Interviewer: The target is ribosomal protein S7 from Chattonellaceae: MLQTFNQEKYFLVLKFVNLLMVDGKKSKSEKIVFNLLKFLHLKTQKPPVDVFFEALANISPRVTVQSVRVRRRSYQVPFPLSRSKQFIFGMKWLIQYCRKNHSTSLSNILNQEILLAYQNKGELIKKKNEVYKIARANRPFAHYRWF

The starting minibinder is: ESLEEVIEEAKKKLKKLIKEAKKADLKKLFKIFLKFLKIADDLREMLKKAEDEDEEEKKRAKKVIKALYAAALEMADRFDKLLEEEEEEEEEDS

Computed backbone of the complex, before any changes:
């Protein structure tokens, strides 16, 4: 019996297609993800959805930092994220980063950034580590989440 | 469930998906691509759990896995071809 051992990972791929979509053009988003998964398989010789999932896990933060206003002061307050929210945040972060880079096509930028993330390298990993540094420094303000 | 039963189920799904792919438009091709990958990944997980199984069954499972990935990669190529055809038709009609 074939079980759905990988159901979660495939839902994330479909979510990623939707997050990439602009102006309702799903086929363009699907082409980008087609090319990505093909690229990952050819480059790593591994199951491409597993590579994609691992790359996302590497860039997805477990905590974020949000500005909270308390009595005319703003504090950078750490907010833990549930596992599903971690992946959604990571996907949005990746897309936002890749779209700001206009050096080549979005598809090419995305391919390179995900491969780097799989190797636990790249600017998104550095950005995640900076967020963790800020979160650690602001741990005393964690109770302000409820304000 | 034996590894042989899982291999035969995967072969049936592969044949069914290939028939679906021949009829598929752009809307369905991406999902069929993911189905090929998912069946391959699920079979790989069963293969890992079946370390004590016959080596010939393991070889057959690996062949089916390779076929599923090859079919998935063909879906990417067919998607590009169909998308080009739609773009050409839109240019001629406009």
């Amino acid at each position: 019996m074939l079980q759905t051992f990988n159901q979660e990972k495939y839902f994330l791929v479909l979510k990623f297609v939707n997050l990439l979509m602009v102006d309702g053009k799903k086929s363009k988003s699907e082409k980008i993800v087609f090319n990505l998964l093909k690229f990952l398989h050819l480059k790593t010789q591994k199951p491409p959805v597993d590579v994609f999932f691992e790359a996302l896990a590497n860039i997805s933060p477990r905590v974020t930092v949000q500005s909270v206003r308390v009595r005319r002061r703003s504090y950078q307050v750490p907010f833990p994220l549930s596992r599903s929210k971690q992946f959604i945040f990571g996907m949005k972060w990746l897309i936002q980063y890749c779209r700001k880079n206009h050096s080549t096509s979005l598809s090419n930028i995305l391919n390179q950034e995900i491969l780097l993330a799989y190797q636990n390298k790249g600017e998104l990993i550095k950005k995640k580590n900076e967020v963790y540094k800020i979160a650690r420094a602001n741990r005393p303000f964690a109770h302000y989440r409820w304000f | 469930e034996s590894l042989e039963e899982v291999i035969e189920e995967a072969k049936k799904k592969l044949k069914k998906l290939i028939k679906e792919a021949k009829k598929a438009d752009l809307k369905k091709l991406f999902k069929i691509f993911l189905k090929f990958l998912k069946i391959a990944d699920d079979l790989r997980e069963m293969l890992k759990k079946a370390e004590d199984e016959d080596e010939e069954e393991k070889k057959r499972a690996k062949k089916v896995i390779k076929a599923l990935y090859a079919a998935a990669l063909e879906m990417a190529d067919r998607f590009d071809k169909l998308l080009e055809e739609e773009e050409e038709e839109e240019e001629e009609d406009s």

Designer: All structures and binding effects here are computed predictions, with nothing measured in the lab.

Interviewer: What does R44K+F79Y do to the binder?

Designer: Predicted affinity falls, so the start remains the working design. In helix 3, Tyr79 keeps the phenylalanine's packing and adds hydrogen bonds to the target's Glu30 and Ser27 backbone. In helix 2, Lys44 nearly loses the target's Pro47, which arginine rested against. The new bonds may not repay that loss or the cost of taking a hydroxyl out of water.

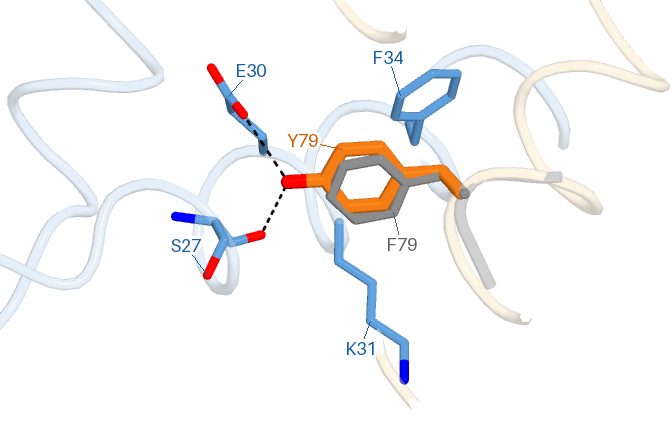
F79Y beside the target's Ser27, Glu30, Lys31 and Phe34, with the old side chain gray, the new one orange and target residues blue. Throughout, dashed lines are the polar contacts of just the one model drawn; a bond that most other predictions lack is treated as absent in the text.

Interviewer: And F30S+D77Y?

Designer: This mutant scores far below the working design, and no reliable bound arrangement emerges. The binder's Phe30, in helix 2, covered the target's Leu14, Val17, Glu30, Val33 and Phe34, a mostly greasy patch that small, polar serine probably cannot fill. Tyr77 also removes the charge that paired with the target's Lys38, so the blame may be shared.

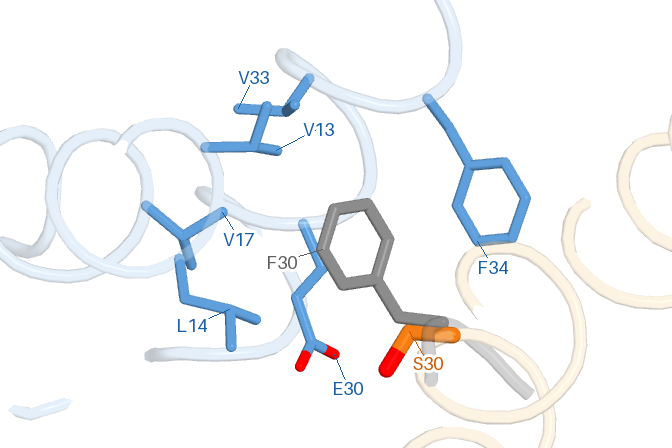
F30S laid onto the earlier pose, near the target's Leu14, Val17, Val33 and Phe34.

Interviewer: How does L29A+L34R+R44K+L73A fare?

Designer: Predicted affinity is far lower, again without a trustworthy pose. The binder's Leu34 lay against the target's Tyr10, Val13 and Leu14, a likely poor home for charged arginine. Ala73 shortens a leucine that met the target's Lys38 and His41, while Lys44 alters the Pro47 contact. The binder's Leu29 only grazed the target.

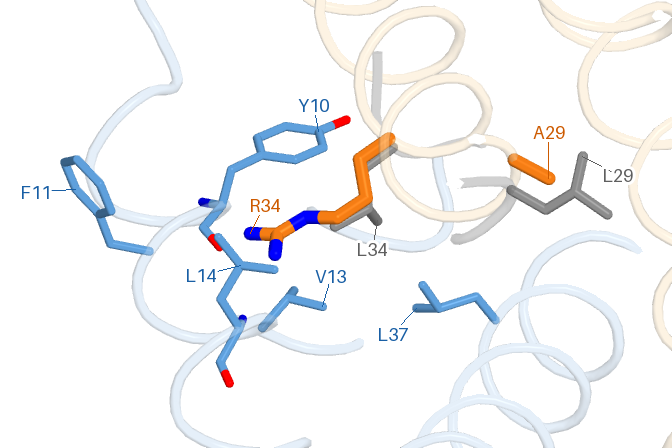
L34R and L29A laid onto the earlier pose, with the target's Tyr10, Val13 and Leu14.

Interviewer: What about E45S+L83V?

Designer: The pair is predicted to be harmless, though no better, and is not kept. Ser45 in helix 2 still touches the target's Phe5, and Val83 in helix 3 still meets its Lys31. Smaller side chains seem sufficient for these contacts.

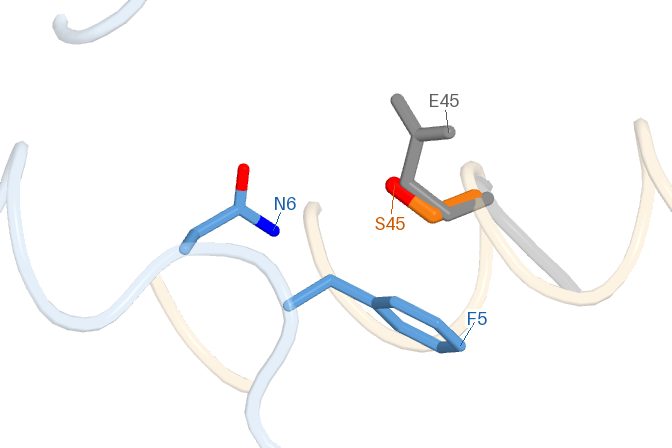
E45S next to the target's Phe5 and Asn6.

Interviewer: What happens with K27H?

Designer: Predicted affinity rises, and this becomes the working design. Lys27, in helix 2, had no lasting contact with the target. His27 leans on the target's Lys26 and hydrogen-bonds to its Glu30. A compact, mostly neutral ring plausibly suits a spot between opposite charges better than a flexible, positive chain.

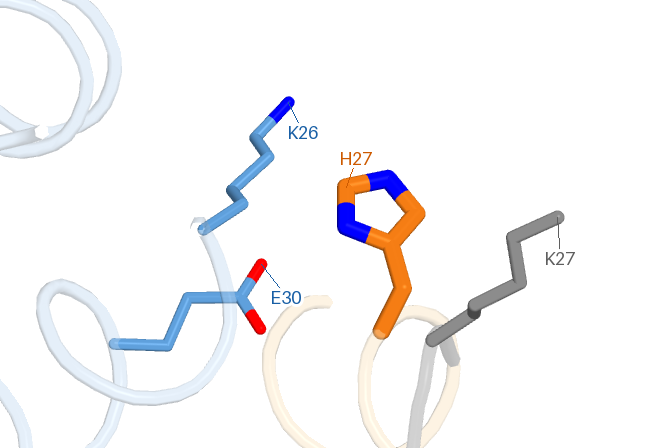
K27H with the target's Lys26 and Glu30.

Interviewer: How does D41E+E45R+M75A+D80N compare with that?

Designer: It scores below the working design. Glu41 keeps the hydrogen bond to the target's Tyr10, and Arg45 gains a salt bridge to its Asp50, though near its positive Lys9. In helix 3, Ala75 mostly withdraws from the target's Phe34, and Asn80 gives up the salt bridge to Lys31. The binder's Leu37 also loses Tyr10. Together the losses may outweigh the gains.

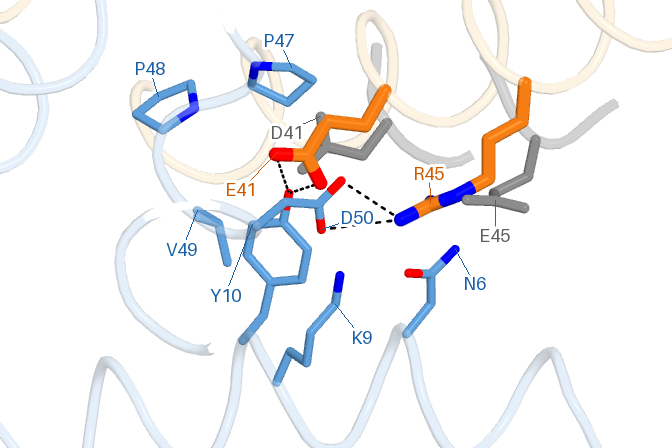
D41E and E45R among the target's Asn6, Lys9, Tyr10, Pro47 and Asp50.

Interviewer: And E9I+A76Q?

Designer: These substitutions are predicted to be advantageous, and both join His27 in the working design. In helix 3, Gln76 retains alanine's contact with the target's Phe34, and its longer arm reaches Asn35 and Lys38 with hydrogen bonds. In helix 1, Ile9 settles against the target's Met1, where glutamate only brushed Leu2. Either could contribute.

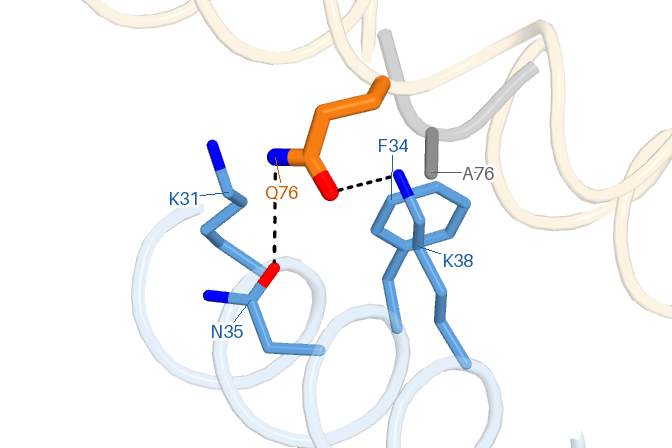
A76Q with the target's Phe34, Asn35 and Lys38.

Interviewer: What does F79G do?

Designer: Predicted affinity drops sharply. The binder's Phe79 covered the target's Phe34 and Lys31, whereas glycine scarcely reaches Phe34, and contacts with Gln7, Pro47 and Pro48 vanish elsewhere. This single substitution suggests the ring is an important support, although glycine may also loosen helix 3.

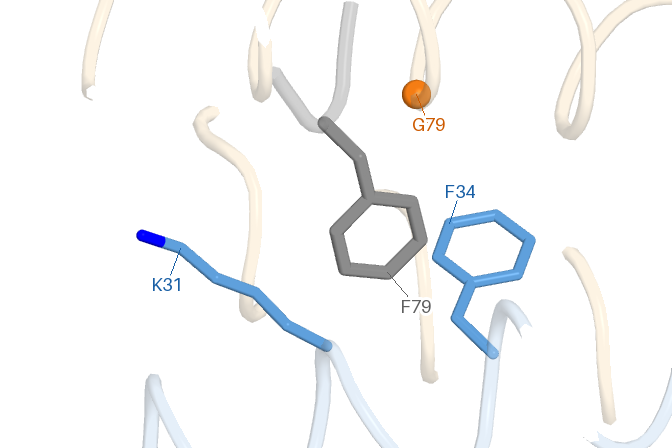
F79G opposite the target's Lys31 and Phe34.

Interviewer: How about F30Y+D42Q?

Designer: The mutant scores far below the working design. Tyr30 touches the same target residues as phenylalanine, so its contacts offer no explanation, though a hydroxyl may be unwelcome beside Val17 and Val33. Further along helix 2, Gln42 exchanges aspartate's hydrogen bonds to the target's Phe5 backbone and Asn6 for one to the Leu2 backbone. That rearrangement could also be responsible.

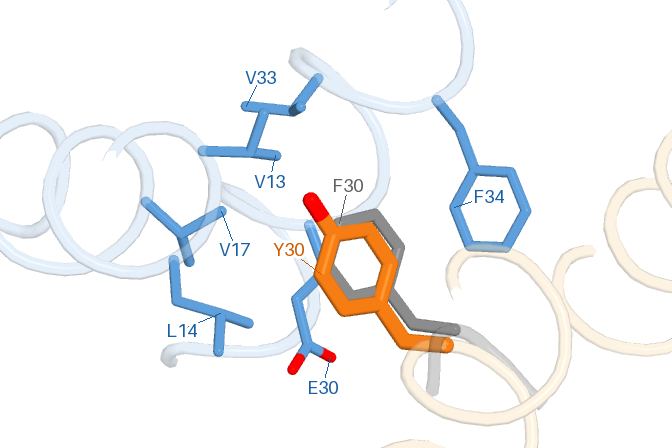
F30Y against the target's Val17, Glu30, Val33 and Phe34.

Interviewer: What comes of E1D+K38L?

Designer: Predicted affinity is about the same, and neither is kept. Asp1, at the binder's tip, largely lets go of the target's Met1. In helix 2, Lys38 touched the target's Gln7 and Tyr10, bonding to Tyr10 through its own backbone, while Leu38 nestles among Phe5, Tyr10 and Val49. Charge there looks dispensable, perhaps because the hydrocarbon portion does the packing.

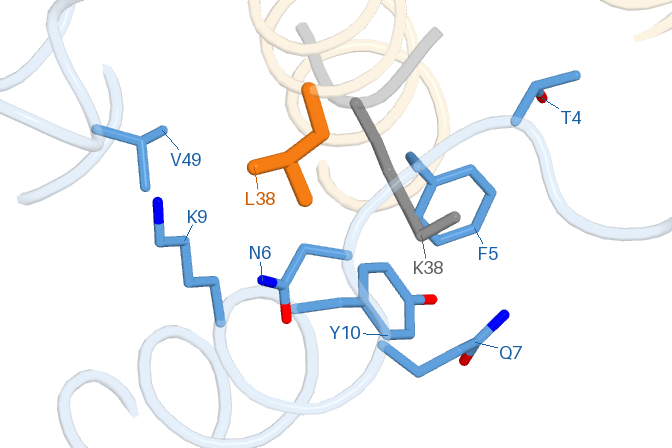
K38L with the target's Phe5, Gln7, Tyr10 and Val49.

Interviewer: And F30R+L73F?

Designer: The combination is predicted to be very damaging. Arg30 forms a salt bridge with the target's Glu30, but abandons Val17 and Val33 and brings positive charge near Lys26. The binder's His27 loses both its partners too. Phe73 keeps leucine's contacts, so suspicion falls mainly on position 30, where a salt bridge seems a poor trade for hydrophobic cover.

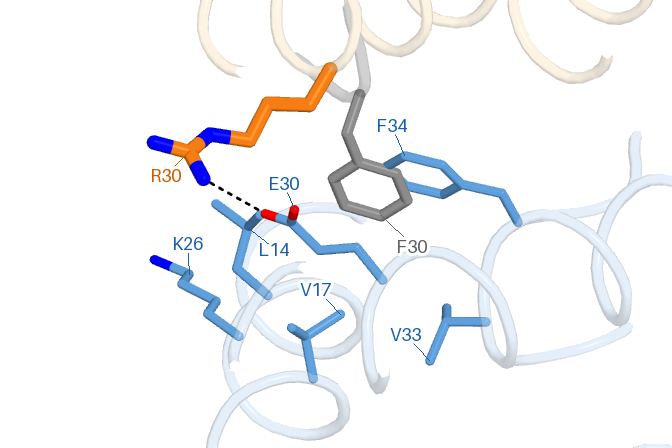
F30R near the target's Val17, Lys26, Glu30, Val33 and Phe34.

Interviewer: Where does K38R+Q76M land?

Designer: It scores below the working design. Arg38 stays on the target's Tyr10 but shifts from Gln7 to Thr4. Met76 packs against the target's Phe34 and Lys38, yet cannot make glutamine's hydrogen bonds. Their loss might matter, as might several packing contacts that disappear elsewhere.

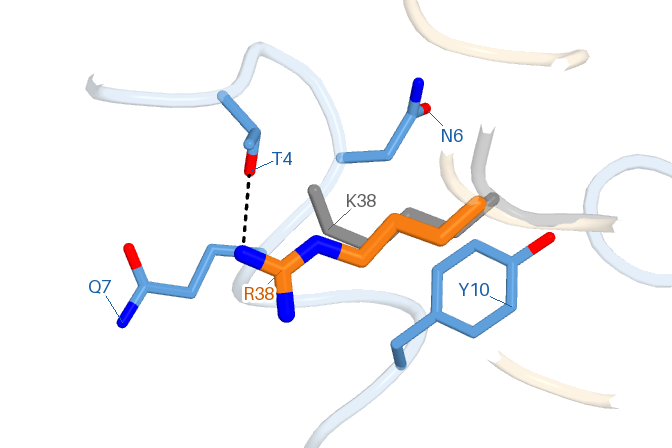
K38R with the target's Thr4, Gln7 and Tyr10.

Interviewer: What is the result of L37K+D41N?

Designer: Predicted affinity is much lower, and the binder sits in a different pose. Leu37 and Asp41, a turn apart in helix 2, both held the target's Tyr10, with leucine also touching Pro48. Now Lys37 lies against the target's Phe11, and Asn41 has no stable partner. The original pair probably helps set the binder's position.

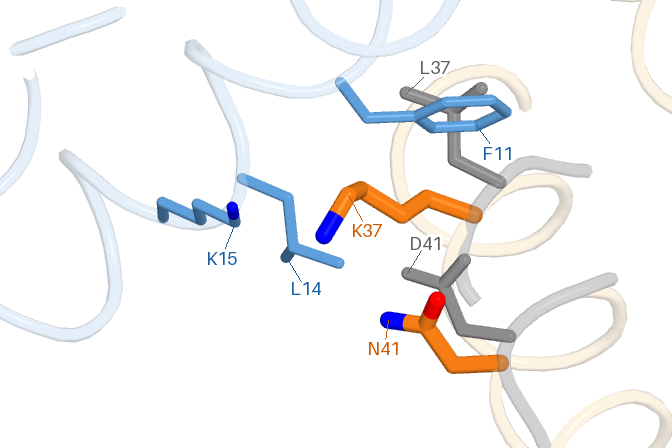
L37K and D41N, with the old binder laid onto the new pose, near the target's Phe11, Leu14 and Lys15.

Interviewer: How does I9E+K38Q+Q76F+E85K do?

Designer: The set is predicted to be tolerated, with no real gain, so the working design stands. Phe76 replaces hydrogen bonds with packing across the target's Phe34, Asn35 and Lys38, so a broad ring may serve there too. Glu9 bonds to the target's Leu2 backbone, Gln38 keeps Tyr10, and position 85 stays clear of the target. Gains and losses could be cancelling.

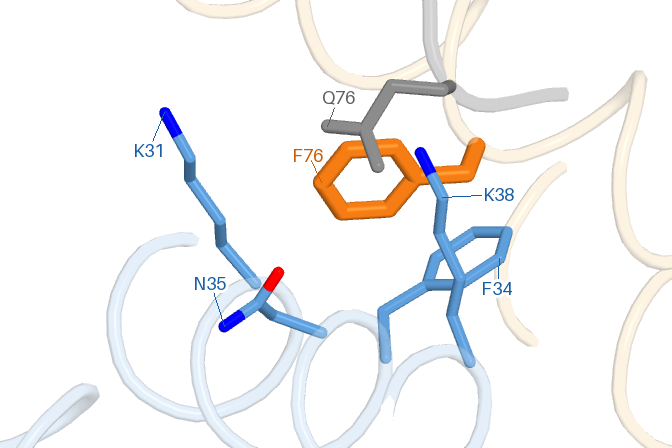
Q76F against the target's Phe34, Asn35 and Lys38.

Interviewer: And E1V+V6L+F33W+D41S?

Designer: Predicted affinity falls steeply. Ser41 hydrogen-bonds to the target's Asp50 instead of Tyr10, giving up that link despite relieving a like-charge pairing. Val1 and Leu6 lose the target's Met1 and Leu2. Trp33 retains phenylalanine's contacts with the target's Phe34 and Leu37, though it is bulkier. Losing the Tyr10 bond is a plausible cause, but it is not isolated.

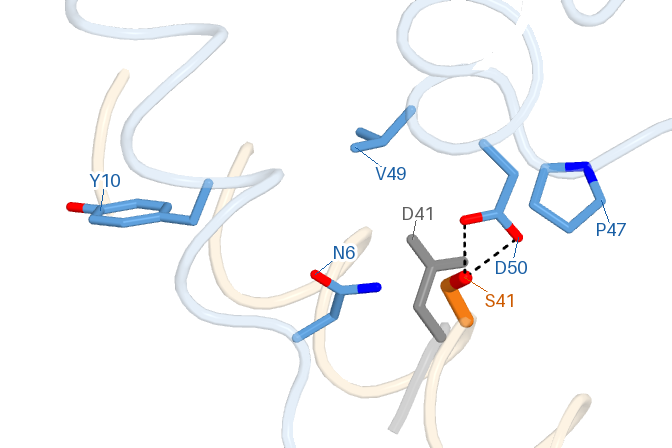
D41S with the target's Tyr10 and Asp50.

Interviewer: What about V6A+K38R+A40G+E74N?

Designer: Predicted affinity is higher, and all four enter the working design. Arg38 keeps lysine's contacts with the target's Gln7 and Tyr10, Ala6 releases Leu2, and positions 40 and 74 have no settled target contact before or after. The contacts do not explain the gain. Since K38R also appeared in a lower-scoring mutant, arginine cannot simply take the credit.

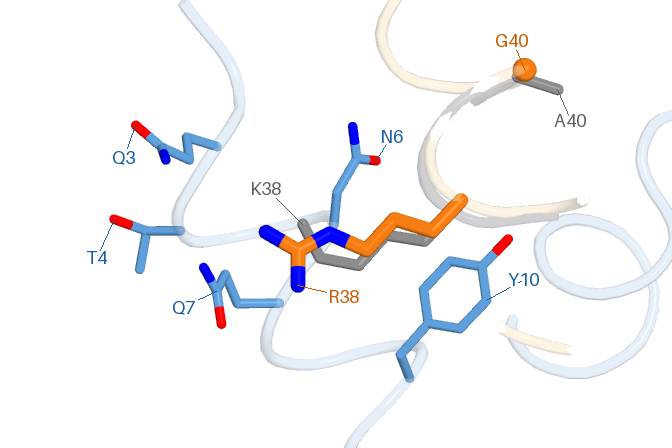
K38R and A40G, with the target's Thr4, Asn6, Gln7 and Tyr10.

Interviewer: Which design is best overall?

Designer: That one, carrying V6A+E9I+K27H+K38R+A40G+E74N+A76Q. It scores far above the start, with a confidently predicted interface. Its sequence is: ESLEEAIEIAKKKLKKLIKEAKKADLHKLFKIFLKFLRIGDDLREMLKKAEDEDEEEKKRAKKVIKALYAAALNMQDRFDKLLEEEEEEEEEDS

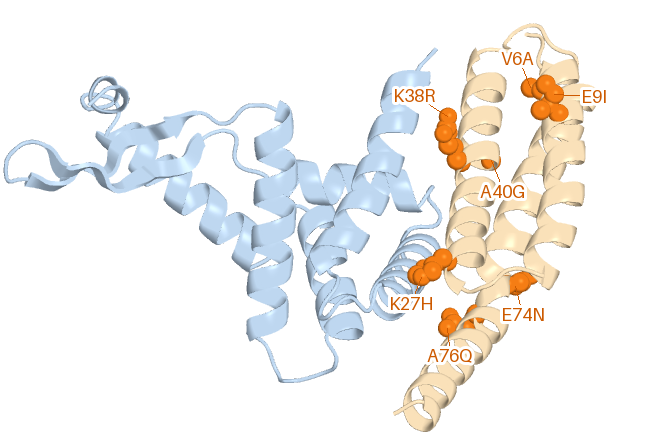
The final complex, with the target pale blue, the binder pale orange and side chains that differ from the start as orange spheres.

Interviewer: So what does this target want from a binder?

Designer: The predictions favor a hydrophobic center on helices 2 and 3. The binder's Phe30, Phe33 and Phe79 gather around the target's Phe34, with Phe30 extending to Val17 and Val33, while the binder's Leu34 covers Tyr10, Val13 and Leu14. Leu37 and a hydrogen-bonding carboxylate at 41 hold the target's Tyr10.

Around that center, they favor matched polar groups: the binder's His27 toward the target's Glu30, Asp42 toward Asn6, Gln76 toward Asn35 and Asp80 toward Lys31. Binder positions 38, 45 and 83 appear more flexible, and phenylalanine may work at 76.

They disfavor glycine at 79 and, judging from combined substitutions, polar or charged side chains at 30, charge at 34 or 37, and losing the bond from 41 to Tyr10. An added hydrogen bond or salt bridge seems a poor bargain when it costs that central packing.